The target, a DUF4242 domain-containing protein from Acidobacteriota: MTTIDSAPAVPAPKTGLKRYMVVRTFPPGALAGLDATAKKNVNTRNSSQGVSWVYSYANADKTKTFCIYEGPSEQAIRDAASANKIPIDYIVEIPVVLTSR

The starting binder, a nanobody: QVQLVESGGGLVQAGGSLRLSCAASGFTDGPLVTAWYRQAPGKEREWVAAISDEGDSKKYADSVKGRFTISRDNAKNTVYLQMNSLKPEDTAVYYCYVMNGKNYWGQGTQVTVSA

Structure prediction before any mutation:
Amino acid sequence: MTTIDSAPAVPAPKTGLKRYMVVRTFPPGALAGLDATAKKNVNTRNSSQGVSWVYSYANADKTKTFCIYEGPSEQAIRDAASANKIPIDYIVEIPVVLTSR
Amino acid sequence: QVQLVESGGGLVQAGGSLRLSCAASGFTDGPLVTAWYRQAPGKEREWVAAISDEGDSKKYADSVKGRFTISRDNAKNTVYLQMNSLKPEDTAVYYCYVMNGKNYWGQGTQVTVSA
Repeated sequence: MTTIDSAPAVPAPKTGLKRYMVVRTFPPGALAGLDATAKKNVNTRNSSQGVSWVYSYANADKTKTFCIYEGPSEQAIRDAASANKIPIDYIVEIPVVLTSR
Repeated sequence: QVQLVESGGGLVQAGGSLRLSCAASGFTDGPLVTAWYRQAPGKEREWVAAISDEGDSKKYADSVKGRFTISRDNAKNTVYLQMNSLKPEDTAVYYCYVMNGKNYWGQGTQVTVSA
């Protein structure tokens, strides 16, 4: 029996979770303290809301970030951001993957 | 009614020390991620040091490592910058920055280091 061996460039969220993109704005240097310890604390607070931080993109001086999360709802993403006391410009659910192919 | 008030600036000779304070009020949700920035005349504002909301992560700009120490007193909602071995190049207005759902700035405190 052959399983569908799909290795998409972007894996689907875990069952019961949705994918969100969060845009944030910071002054230059505001993220300098985001070391392994700080990231561990962020991930712990996210987990208490059922939220996982997947990865983020940022511009060169890290004044604009595009953060990818998995979570049960937009409200859970907002609650996780509130627990971490980080700003949100806006959130959008991004369930559709568009690829170059 | 969120307010950040910096204090502790002044005139000091090179090699001297100062301690800056940033007292935060009007925030209702506990300890705050806080950083110090500075701006010398004719220059852009630059990051100096940061401390996490729990105090377990501290970072410094290369220009101040080993001379400046950031700390916090969560009972007073205050963050400190201990500045030792001061140099004329440290002369600037020092600004407190707080990240708490938004980006907040204090009004600044002047530090002047004479030769």

The site centred on two target loops, Phe26 to Asp35 and Lys85 to Ile88, flanked by Thr25 on a strand and a helical stretch bearing Asn41 and Arg45. The nanobody's framework residues Tyr37, Trp47 and Trp105 lay against the first loop, CDR2 reached Asp35 and Arg45, CDR1 met Lys85, and CDR3 touched both loops. Numbering is sequential along each chain and follows no antibody scheme.

Nothing here was measured: the structures were predicted, and every effect on binding was a computational judgement of the modelled interface.

## Mutant 1: G30N

Gly30, in the binder's CDR1, only grazed the target's Lys85. The G30N variant was predicted to bind more strongly than the starting design and became the best design so far. Asn30 hydrogen-bonded to Lys85 through a backbone contact, while the binder's Asp29 lost a similar bond and its Leu32 settled on the target's Ile86. A better-seated CDR1 may explain the gain.

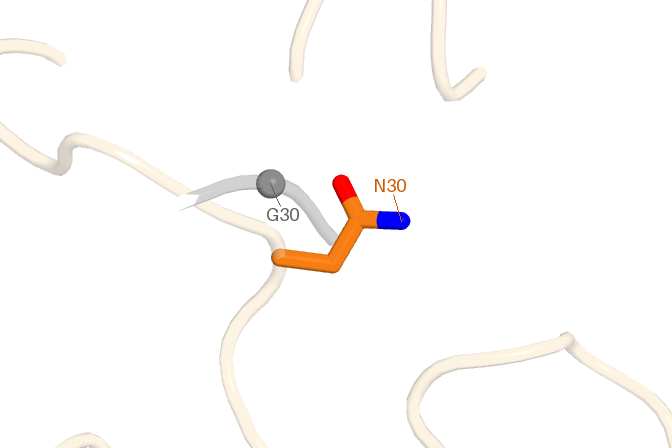
G30N, with the old residue overlaid in gray and the new one in orange; target residues are blue in these close-ups, but none is near enough to appear here. These views use one predicted model apiece and draw its polar contacts as dashes; the discussion ignores those that don't recur across predictions.

## Mutant 2: N100E

Asn100, in CDR3, rested against the target's Lys85. N100E made for an essentially unchanged binder in the prediction and was not kept. Glutamate preserved the packing and added a salt bridge to Lys85, perhaps worth little more than the cost of taking water away from the charges.

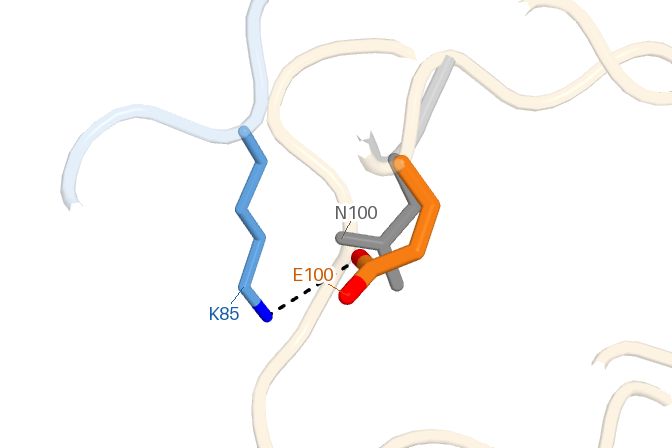
N100E beside the target's Lys85.

## Mutant 3: S57H

Ser57, in CDR2, hydrogen-bonded to the target's Asp35 and the backbone of Gly33. I'd call S57H neutral for predicted binding, and serine stayed. Histidine bonded to the Ala32 backbone instead and packed on Gly33 and Asp35. The binder's Val33 gained contact with the target's Gly33 and Leu34, but its Leu32 left Ile86, so gains and losses plausibly cancelled.

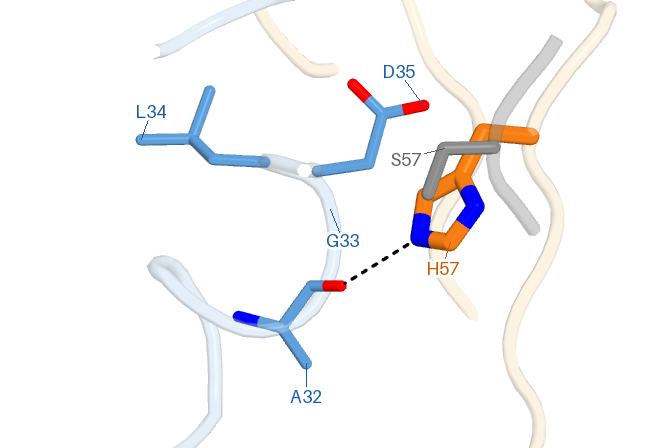
S57H with target residues Ala32 to Asp35.

## Mutant 4: N103L

The binder's Asn103, in CDR3, hydrogen-bonded to the backbone of the target's Thr25. In silico, N103L lowered affinity sharply and was dropped. Leucine packed on the target's Pro87, but its side chain cannot hydrogen-bond, and the Thr25 backbone was probably left wanting a partner.

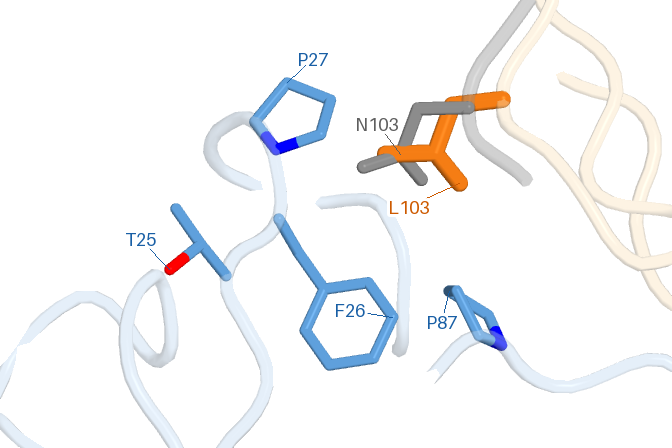
N103L with the target's Thr25, Phe26, Pro27 and Pro87.

## Mutant 5: N100Q

The binder's Asn100, lying on the target's Lys85, was next lengthened to glutamine. Against the best design so far, N100Q tied on predicted affinity and was set aside. The packing on Lys85 persisted, and the extra methylene apparently found nothing useful to do.

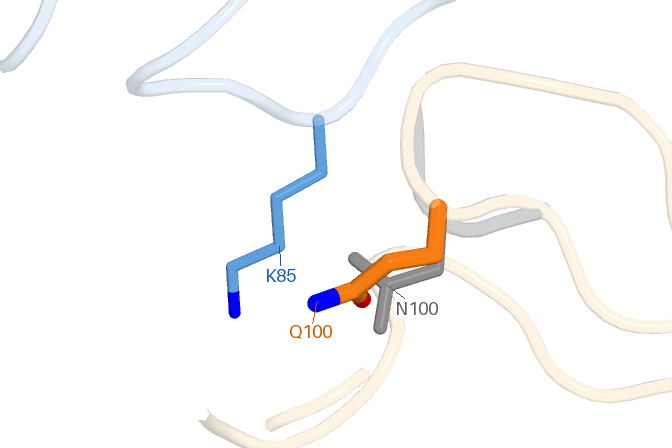
N100Q next to the target's Lys85.

## Mutant 6: M99F

Met99, in CDR3, lay between the two target loops, touching Phe26, Ala30 and Pro87. The M99F variant was predicted to bind far more weakly and was discarded. Its placement on the target was too uncertain to read contacts from. I suspect a rigid ring could not follow a space that flexible methionine fitted.

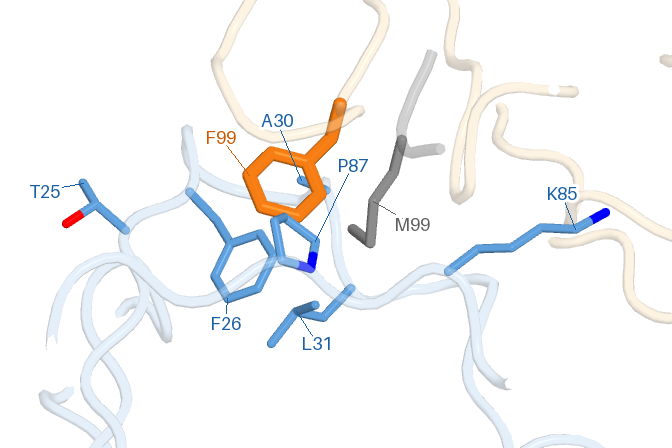
M99F with target residues including Phe26, Ala30 and Pro87.

## Mutant 7: N103T

Here threonine replaced the binder's Asn103, the partner of the target's Thr25 backbone. N103T made for a worse predicted binder, so asparagine remained. Threonine merely brushed Pro87 and missed Thr25, and the binder's Met99 lost the target's Ala30. Taken with leucine, this suggested that the position needed both the polarity and the reach of the amide.

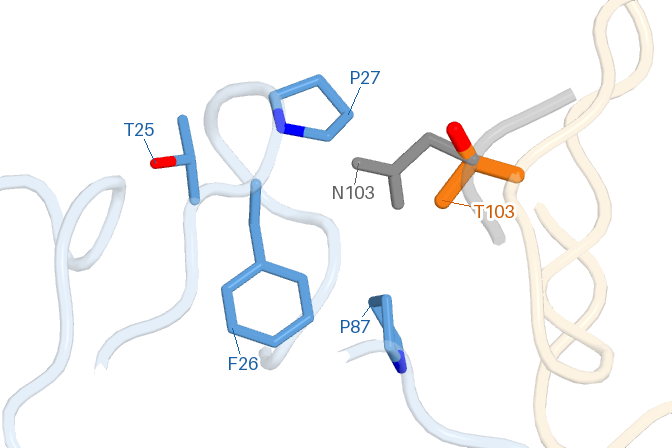
N103T near the target's Thr25, Phe26, Pro27 and Pro87.

## Mutant 8: N100Y

The binder's Asn100, still packed on the target's Lys85, was changed to tyrosine. I'd call N100Y a winner for predicted binding, and it joined G30N in the best design so far. Tyr100 also lay on Lys85, while in CDR2, Glu54 formed a salt bridge with the target's Arg45 and Lys59 formed one with Asp35. A ring offers lysine a broader surface than glutamate or glutamine does, which may be the reason, though the distant gains could also have contributed.

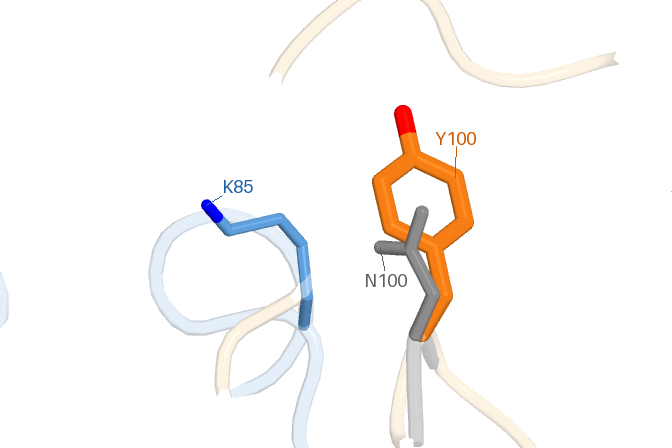
N100Y alongside the target's Lys85.

## Mutant 9: Y97F

Tyr97, at the base of CDR3, packed on the target's Pro27 and Ala30. In silico, Y97F reduced affinity and was not carried forward. Phenylalanine kept both contacts, although the binder's Met99 slipped off the target's Ile86. The hydroxyl seemed to matter, but the contacts did not show why.

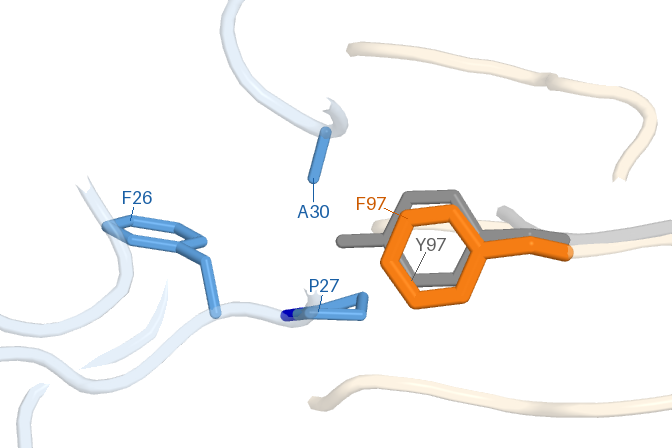
Y97F with the target's Phe26, Pro27 and Ala30.

## Mutant 10: G101L

Gly101, in CDR3, made a backbone-to-backbone hydrogen bond with the target's Lys85. The G101L variant drew level with the best design so far on predicted affinity, and glycine was retained. The bond survived and leucine packed on the target's Ser82 and Lys85, but the binder's Met99 lost Ile86. There was apparently room for a side chain, with little net return.

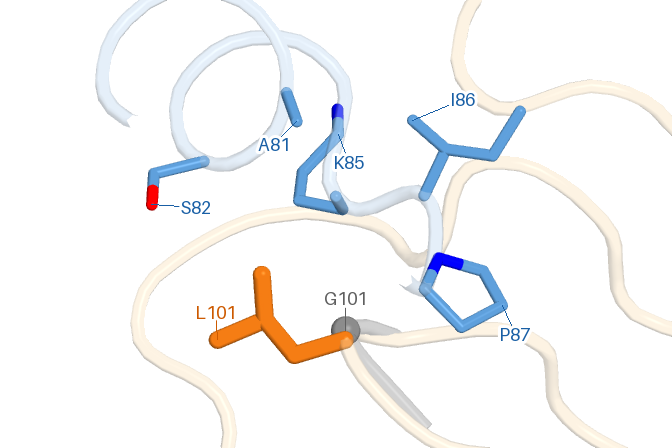
G101L with target residues including Ser82, Lys85 and Ile86.

## Mutant 11: D53K

Asp53, in CDR2, formed salt bridges with the target's Arg45 and Lys85. The D53K variant was predicted to bind about as strongly as the best design so far and was not adopted. Lysine simply packed on Arg45, and the binder's Asn30, Asp56 and Ser57 lost contacts, while its Glu54 found the target's Asn41. That new hydrogen bond may have compensated, but tolerance of a charge reversal suggested that the bridges counted for little.

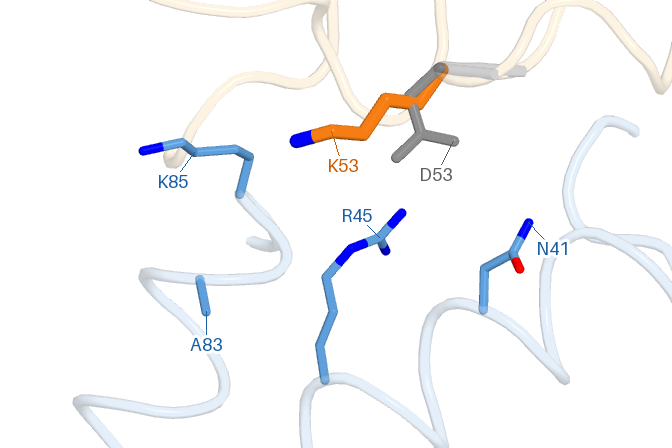
D53K with the target's Asn41, Arg45, Ala83 and Lys85.

## Mutant 12: K59V

Lys59, in CDR2, packed on the target's Ala32 and Asp35 and formed a salt bridge with the latter. K59V made for neither a better nor a worse predicted binder, so lysine stayed. Valine touched only Ala32, and the binder's Ser57 lost its bond to the target's Gly33. This ion pair, too, looked dispensable.

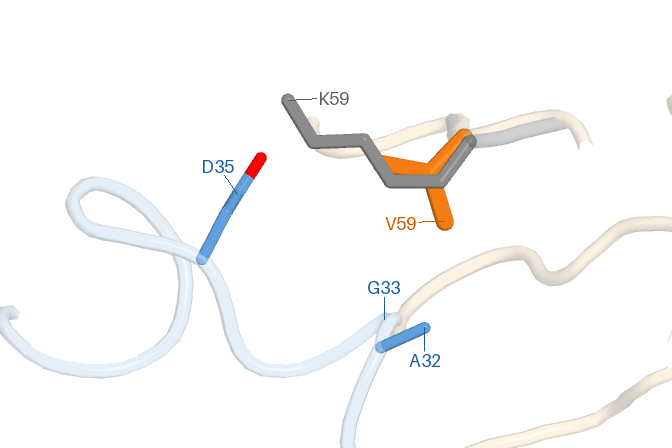
K59V beside the target's Ala32, Gly33 and Asp35.

## Mutant 13: Y97W

The binder's Tyr97, resting on the target's Pro27 and Ala30, was enlarged to tryptophan. I'd call Y97W a heavy loser for predicted binding, and it was rejected. The indole touched the same residues, and the binder's Asp53 lost its bridge to Lys85. That hardly explains so large a drop; the bigger ring, which also lacks the hydroxyl, may have fitted poorly.

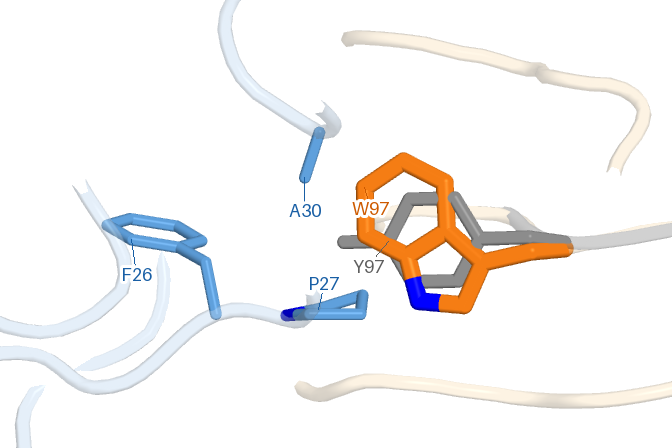
Y97W against the target's Phe26, Pro27 and Ala30.

## Mutant 14: L32Y

Leu32, in CDR1, packed on the target's Ile86. L32Y was computed to lower affinity, and leucine was kept. Tyrosine reached Val42 and Lys85 as well as Ile86, but the binder's Asp56 left the target's Thr37, and its Lys59 traded Asp35 for Gly33. The added bulk probably nudged CDR2 out of position.

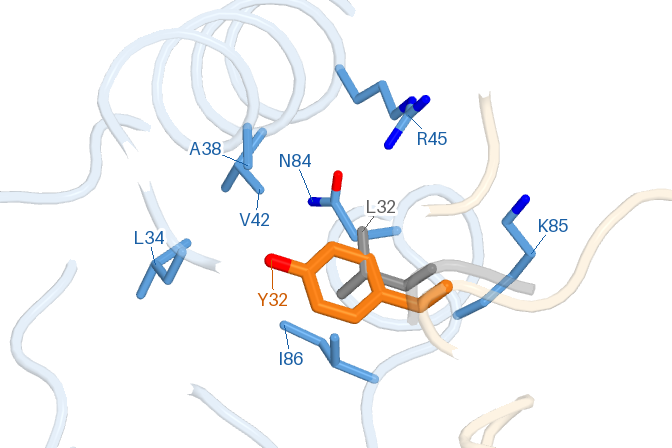
L32Y among target residues including Val42, Lys85 and Ile86.

## Mutant 15: Y97G

Glycine at binder position 97 removed the tyrosine ring that covered the target's Pro27 and Ala30. Against the best design so far, Y97G lost badly on predicted affinity and was abandoned. No reliable binding arrangement emerged. Stripping the side chain presumably left a hole at the interface and may have loosened the base of CDR3.

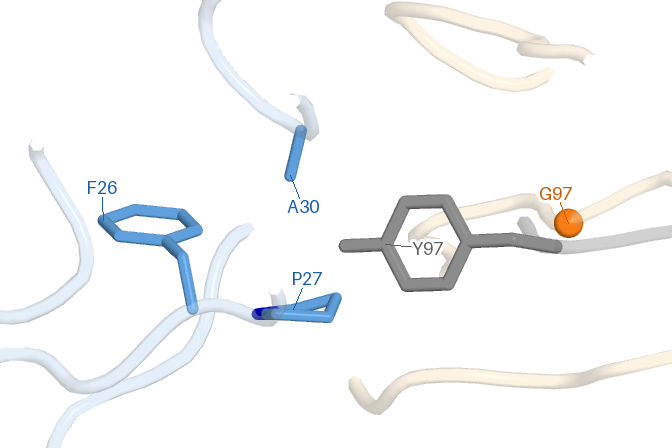
Y97G with the target's Phe26, Pro27 and Ala30.

## Mutant 16: S52V

Ser52, in CDR2, made only glancing contact with the target's Gly33 and Ala38. The S52V variant was predicted to bind more strongly than the best design so far and replaced it. Valine packed on Gly33, as did the binder's Lys59, which drew back from Asp35. The salt bridges from the binder's Asp53 to Lys85 and from its Glu54 to Arg45 were lost. Glycine leaves its backbone open to approach, and covering it with a compact nonpolar group likely outweighed those losses.

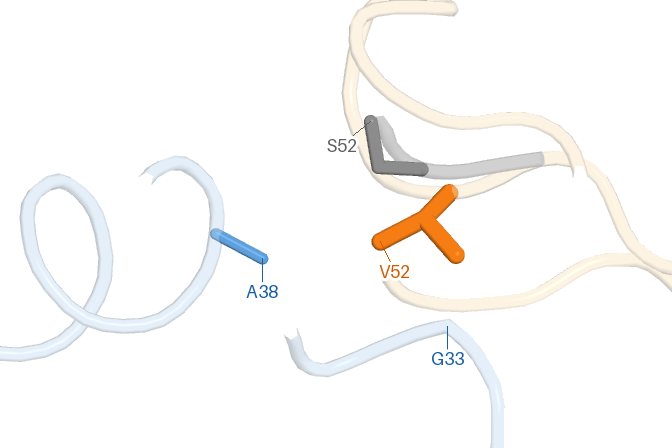
S52V with the target's Gly33 and Ala38.

## The final design

The overall best was G30N/S52V/N100Y, with a confidently modelled interface and far better predicted binding than the start: QVQLVESGGGLVQAGGSLRLSCAASGFTDNPLVTAWYRQAPGKEREWVAAIVDEGDSKKYADSVKGRFTISRDNAKNTVYLQMNSLKPEDTAVYYCYVMYGKNYWGQGTQVTVSA

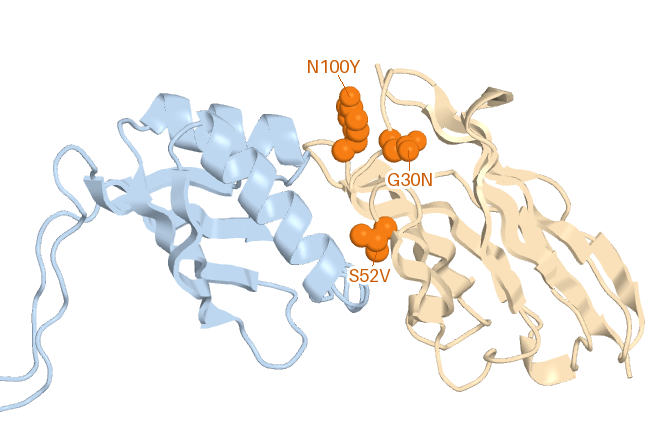
The final complex, with the target pale blue, the binder pale orange and the changed side chains as orange spheres.

Against this target, the predictions favored a close fit in CDR3 above all: Tyr97 over the target's Pro27 and Ala30, flexible Met99 against Phe26 and Pro87, and the amide of Asn103 on the Thr25 backbone. Every replacement tried at these binder positions was predicted to weaken binding. The framework's Tyr37, Trp47 and Trp105 also covered the first target loop, but were never varied.

Around the target's Lys85 and Ile86, the predictions favored asparagine at binder position 30, an aromatic ring at 100 and leucine at 32, with position 101 bonding through its backbone as either glycine or leucine. Over the target's Gly33, they preferred a small nonpolar side chain at binder position 52.

Salt bridges made little difference, whether added at binder position 100 or removed at 53 and 59. The things to avoid were any departure from tyrosine at 97, a bulky ring at 32 or 99, and a side chain at 103 unable to hydrogen-bond to the target's Thr25.